The target was an ABM domain-containing protein from Bacteroidota.

Target sequence: MINRIVKMEFDPEKVPAFRELFNKQQHLIRHFPGCLHLELWEHAASGNTWFTFSQWESEAALEKYRHSELFRETWTATRALFNGKPAAWTVLPAVKL

Starting minibinder sequence: SLRAYLRDQFAEVAQIATDAERREGVALYQDVQEKRRRGDRAGLRRAIDAFLSWVARVRRAHQ

Predicted structure:
């Protein structure tokens, strides 16, 4: 199991468009083969910075998603709404209490 | 476009669907995408029909 965090920076006036796009895509992503979990996070102090947190069975499962038509369409549409550089991290659980 | 139409149909019914229905719907949606990618025209028509039948079943079940 691996975790994936993606940070996105939006023009404030584009946030509603992003929310609508994510709403349309969220169940397609959540139920993509090998996806175990999906959340969307809003930065507490800013309305313009958003994160996805997802969990995948394996790095291979994440890579299949990242090379899928679904990912390509979603990312192309989402990046058109950015006003800053995205960042992404694949992280492994080290400690869970 | 046909792709946008199918995606919008999925998004609409997914809001009222159960998780089991959503998993089935995603599998059918992914089959459409695979048939398109391969250029399998007969398979594509069958996959679209199966997907739209799923949409109709979810709508009916949740009326």
């Amino acid at each position: 199991m691996i975790n994936r965090i993606v940070k996105m920076e939006f023009d404030p006036e584009k946030v509603p468009a992003f929310r609508e796009l994510f709403n349309k895509q969220q169940h397609l992503i959540r139920h993509f083969p090998g996806c175990l979990h999906l959340e969307l996070w809003e930065h507490a102090a800013s309305g313009n910075t958003w994160f996805t947190f997802s969990q995948w069975e394996s790095e291979a499962a994440l890579e299949k998603y990242r090379h899928s038509e679904l990912f390509r369409e979603t990312w192309t549409a989402t990046r058109a709404l950015f006003n800053g550089k995205p960042a992404a991290w694949t992280v492994l659980p080290a400690v869970k209490l | 476009s046909l792709r946008a139409y199918l995606r919008d149909q999925f998004a609409e019914v997914a809001q009222i669907a159960t998780d089991a229905e959503r998993r089935e719907g995603v599998a059918l949606y992914q089959d459409v995408q695979e048939k398109r990618r391969r250029g399998d025209r007969a398979g594509l028509r069958r996959a679209i029909d199966a997907f739209l039948s799923w949409v109709a079943r979810v709508r009916r079940a949740h009326q």

Every structure and every effect on binding described here was predicted by computation, and none was measured.

The first candidate put tyrosine in place of Asp19, on the binder's second helix, and it ranked far below the starting design for predicted binding. The aspartate had rested against the target's His31. With tyrosine there, the binder could not be placed reliably on the target, so there were no new contacts to interpret. The ring may have been too bulky, or the negative charge may have mattered. The starting design remained the baseline, the best design so far and the one on which the next edit was made.

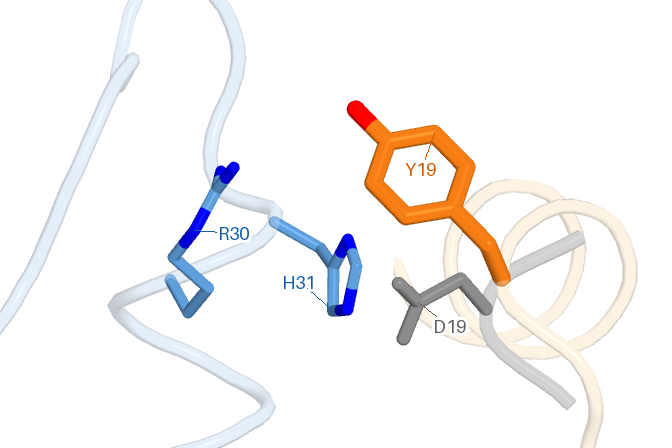
Tyrosine in place of the binder's Asp19, with the old side chain in gray, the new one in orange, and the target's Arg30 and His31 in blue. Here and below, any dashes link polar atoms that lie close in one sampled model; a bond that most other predictions lack is treated as absent in the text.

Valine in place of Asp19 likely made the binder looser than the baseline, according to the prediction, and was set aside. Again the contact with the target's His31 gave way to an uncertain pose. Valine is much smaller than tyrosine, so bulk alone seemed a poor explanation for both losses. Both edits removed a carboxylate, a group that can interact favorably with a histidine ring.

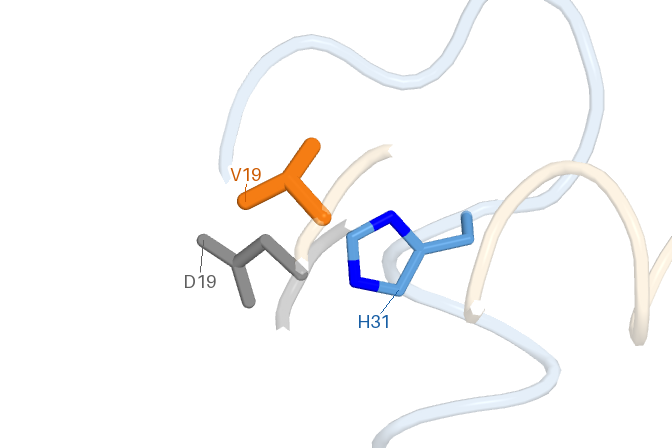
Valine in place of the binder's Asp19, beside the target's His31.

With asparagine in place of Arg23, one turn further along the second helix, the candidate was predicted to bind about as well as the baseline. The long arginine had lain against the target's His31, which the shorter asparagine only grazed, while the binder's Gln33 picked up a contact with the target's Glu69. Either the arginine contributed little or the two changes offset each other. The baseline kept Arg23.

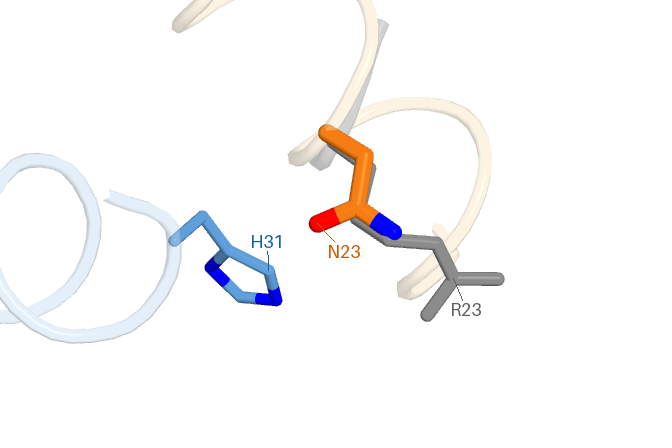
Asparagine in place of the binder's Arg23, with the target's His31.

Threonine in place of Ala14, on the first helix, was an edit to drop, as the modelled binding was worse. The alanine's methyl group had sat against the target's His27, and the threonine candidate had no dependable pose. Threonine branches close to the backbone and is less comfortable in a helix than alanine, so it may have crowded the histidine or disturbed the helix.

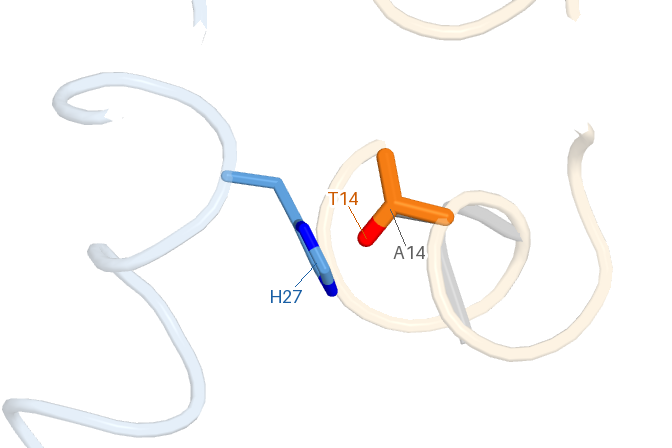
Threonine in place of the binder's Ala14, next to the target's His27.

With isoleucine in place of Val55, the binder ranked alongside the baseline in predicted binding, and the edit was not carried forward. This position lay on the third helix, and neither side chain made a lasting contact with the target. A conservative exchange away from the interface presumably left the binding surface much as it was.

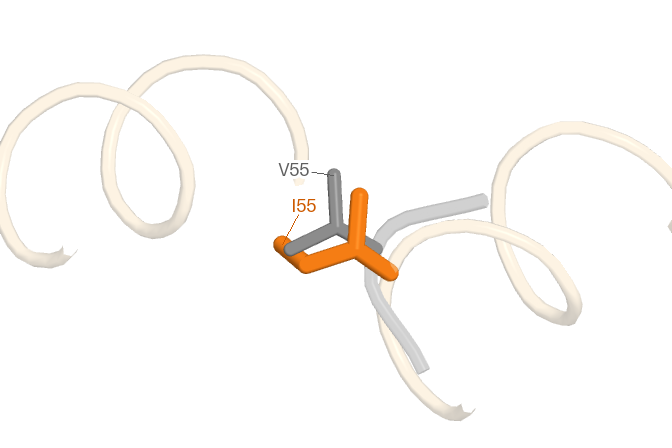
Isoleucine in place of the binder's Val55, with no target residue near enough to be drawn.

Lysine in place of Arg7, on the first helix, appeared to impair the computed binding and was discarded. The arginine had sat close to the target's Lys24, an awkward pairing of two positive charges, and the lysine candidate could not be positioned with any certainty. Lysine probably preserved the repulsion while giving up the broad, flat guanidinium group with which arginine can lie against a surface.

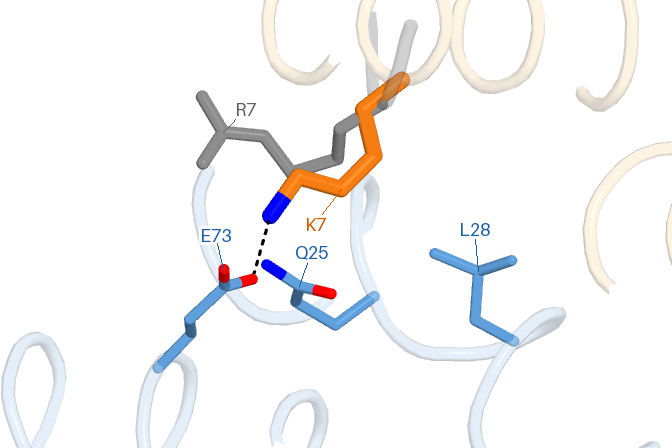
Lysine in place of the binder's Arg7, with the target's Gln25, Leu28 and Glu73.

Phenylalanine in place of Arg7 ranked higher than the baseline for predicted binding. Where arginine had brought a like charge up to the target's Lys24, the neutral ring nestled against Lys24, Gln25 and Leu28 of the target. Lysine and glutamine have hydrocarbon stems beneath their polar tips, and together with a leucine these can make a good seat for an aromatic ring. Elsewhere, the binder's Gln33 gained a contact with the target's Glu69 and a hydrogen bond to its Glu73, while the binder's Arg3 lost its salt bridge to that same Glu69. The new packing and the relief of repulsion plausibly outweighed the loss, and Phe7 became part of the baseline.

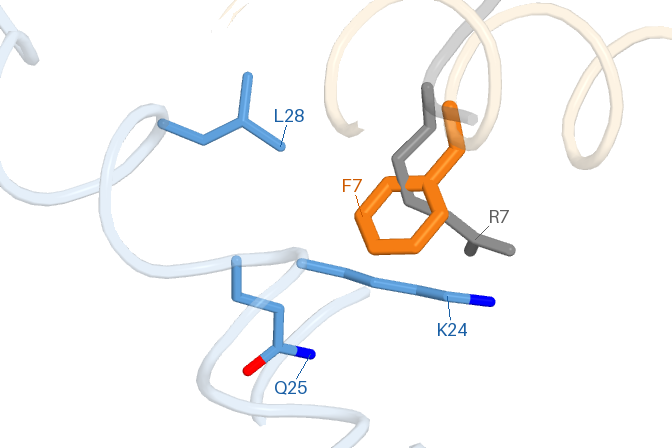
Phenylalanine in place of the binder's Arg7, with the target's Lys24, Gln25 and Leu28.

Glycine in place of Arg22, on the second helix, was expected to make a far looser binder than this new baseline, and was rejected. The arginine had spanned the target's His27 and His31, and without it no trustworthy pose emerged. Glycine removes the whole side chain and also makes a helix more flexible, so the cost could have come from packing, from helix stability or from both.

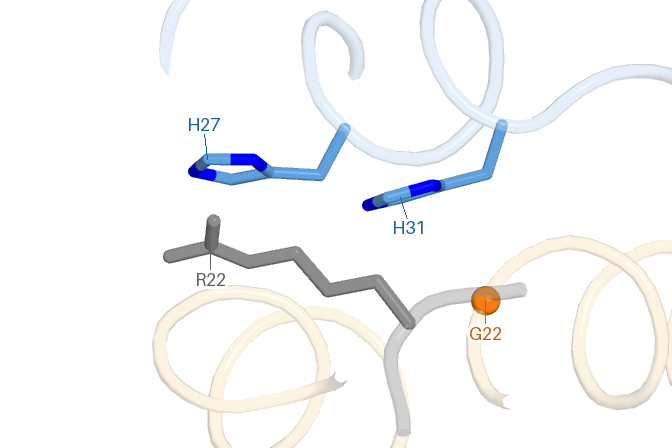
Glycine in place of the binder's Arg22, with the target's His27 and His31.

The candidate with valine in place of Arg23 bound about as well as the baseline in the prediction, and was not adopted. Valine leaned on the target's His31, as arginine had. Since asparagine had also been tolerated, this position seemed to need neither a positive charge nor a long side chain. A residue can touch the target without its identity mattering much.

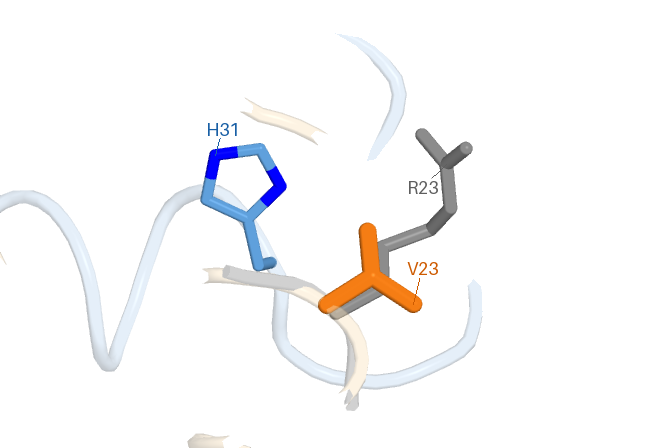
Valine in place of the binder's Arg23, beside the target's His31.

Threonine in place of Phe7 was one to discard, with far worse predicted binding. The ring had fitted against the target's Lys24, Gln25 and Leu28, whereas threonine scarcely reached any of them. Threonine is also uncharged, so the result suggested that removing the repulsion was not enough, and that phenylalanine owed much of its advantage to covering the patch with a large nonpolar surface.

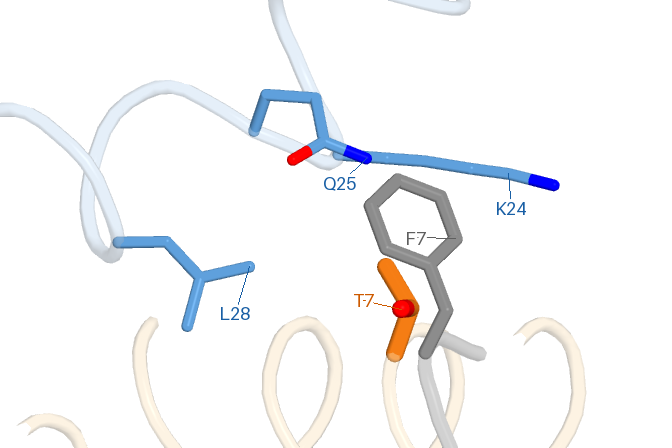
Threonine in place of the binder's Phe7, with the target's Lys24, Gln25 and Leu28.

With arginine in place of Tyr29, on the second helix, the candidate fell far below the baseline in computed binding, so the tyrosine stayed. Its ring had lain against the target's Leu28, and the arginine candidate found no well-defined position on the target. A flexible, charged side chain was probably a poor substitute for an aromatic face against leucine, even with the target's Glu73 in the neighborhood.

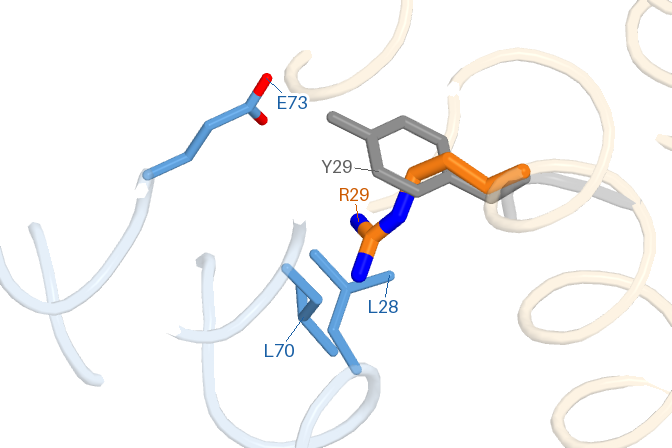
Arginine in place of the binder's Tyr29, with the candidate laid onto the earlier design's pose and the target's Leu28, Leu70 and Glu73 drawn.

Glutamate in place of Gln33, also on the second helix, appeared to weaken the modelled binding and was not kept. The glutamine had touched the target's Glu69 and formed a hydrogen bond to its Glu73. Glutamate retained the contact but lost the hydrogen bond. The two side chains are nearly identical in shape, which pointed to chemistry as the cause: an amide can donate a hydrogen bond to a carboxylate, whereas a second carboxylate ordinarily repels it.

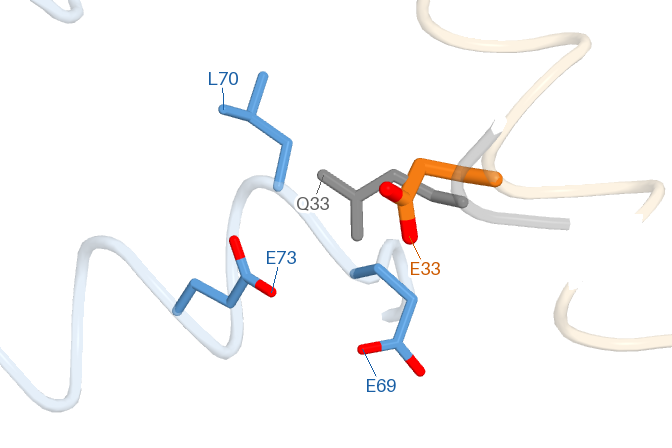
Glutamate in place of the binder's Gln33, with the target's Glu69, Leu70 and Glu73.

Leucine in place of Ala27, on the second helix, outranked the baseline for predicted binding. The alanine had made no consistent contact with the target, but leucine reached Pro33 in a target loop. A proline ring offers a small nonpolar surface, and covering it probably extended the interface at its edge. Leu27 joined Phe7 in the baseline.

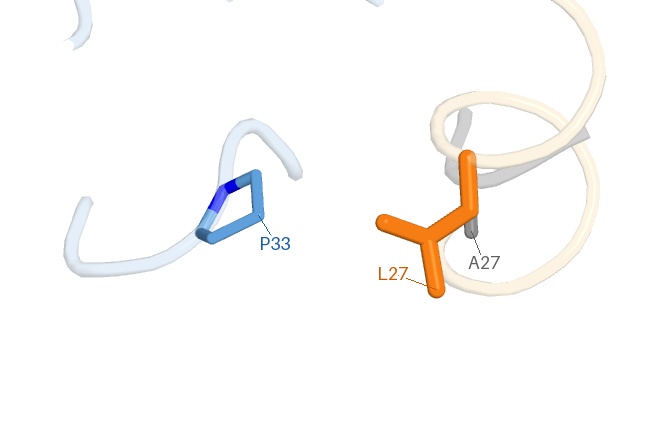
Leucine in place of the binder's Ala27, near the target's Pro33.

Leucine in place of Gln30, a turn further along, was predicted to make a far tighter binder than the baseline. The glutamine had contacted only the target's Phe32, while leucine kept that contact and added the target's Pro33 and Leu70. All of these are nonpolar, so the gain probably came from filling a hydrophobic site with a matching side chain where there had been a polar amide. The binder's Asp8 lost its salt bridge to the target's Lys24, evidently an affordable loss. The baseline now carried Phe7, Leu27 and Leu30.

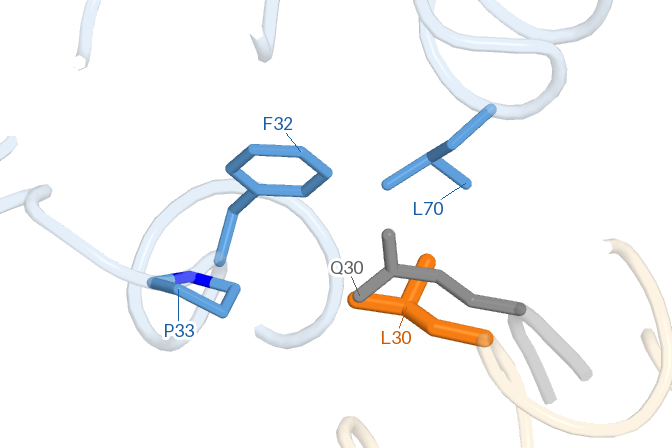
Leucine in place of the binder's Gln30, with the target's Phe32, Pro33 and Leu70.

With arginine in place of Asp19, the candidate was computed to bind worse than the baseline, and the aspartate was retained. Despite its length, arginine only brushed the target's His31, against which aspartate had packed. Aromatic, branched and positively charged replacements had now all lost ground, suggesting that a short acidic side chain suited this spot, although the contacts alone did not show why.

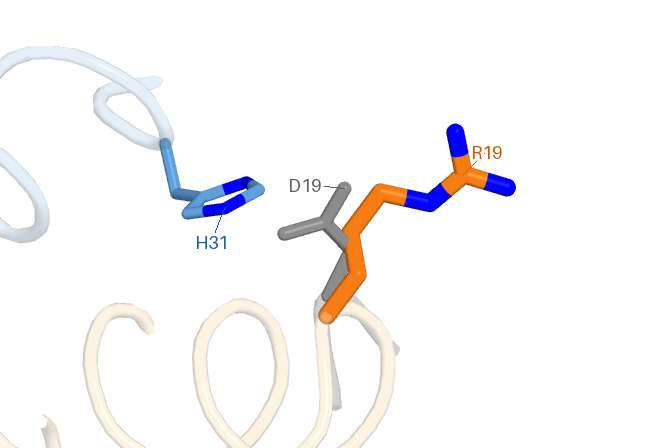
Arginine in place of the binder's Asp19, with the target's His31.

Glutamate in place of Gln33, this time on the baseline carrying both leucines, was dropped for far worse predicted binding. Like the glutamine, it lay against the target's Glu69 and Leu70 and made a hydrogen bond to the backbone of Leu70. However, it lost the hydrogen bond to the target's Glu73 and brought a negative charge close to Glu69. The binder's Leu30 also lost touch with the target's Leu70, and the binder's Arg36 lost a salt bridge to the target's Glu73. A new contact from the binder's Phe7 to the target's Thr74, and a restored salt bridge from the binder's Asp8 to the target's Lys24, did not compensate. The penalty may have been larger than before because more of the interface now depended on this region.

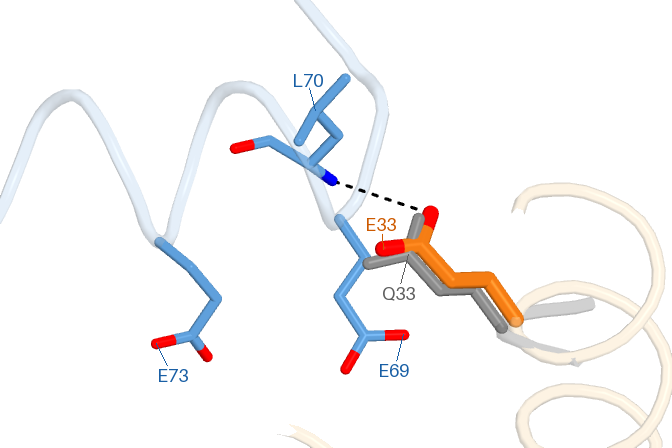
Glutamate in place of the binder's Gln33, shown with Glu69, Leu70 and Glu73 of the target.

The best design overall had phenylalanine in place of Arg7, leucine in place of Ala27 and leucine in place of Gln30. It ranked far above the starting design for predicted binding, and its interface was modelled with confidence.

Final sequence: SLRAYLFDQFAEVAQIATDAERREGVLLYLDVQEKRRRGDRAGLRRAIDAFLSWVARVRRAHQ

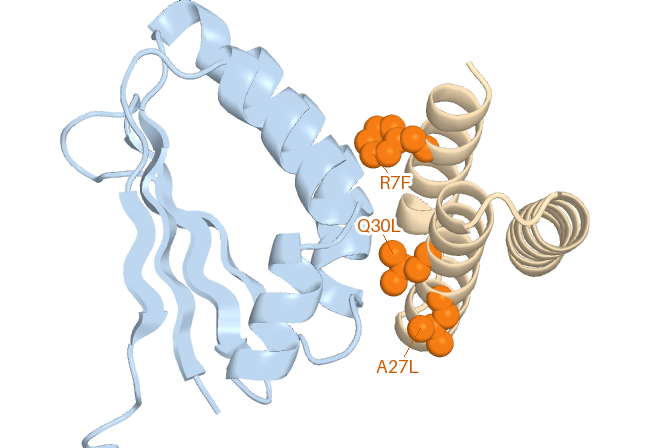
The whole final complex, with the target in pale blue, the binder in pale orange and the side chains that differ from the start as orange spheres.

Against this target, the predictions favored nonpolar packing in two areas. One centered on the target's Leu28, which was covered by the binder's Phe7, Phe10, Val26 and Tyr29. Binder position 7 did best with a large aromatic ring, and position 29 much preferred tyrosine to arginine. The other comprised the target's Phe32, Pro33 and Leu70, where leucine at binder position 30 gave the largest single gain. Leucine at position 27 helped too, although its contact with the target's Pro33 was not a steady feature of the final complex.

Around these areas, the predictions favored keeping the binder's small Ala14, acidic Asp19 and long Arg22 against the target's His27 and His31. The target's Glu69 and Glu73 were well served by a neutral hydrogen-bond donor, the binder's Gln33, and formed salt bridges with the binder's Arg36, which was never varied. Binder positions 23 and 55 tolerated the edits tried without benefiting from them. The choices to avoid in the binder were a positive or small side chain at position 7, threonine at 14, loss of the aspartate at 19, glycine at 22, arginine at 29 and a negative charge at 33, facing the target's glutamates.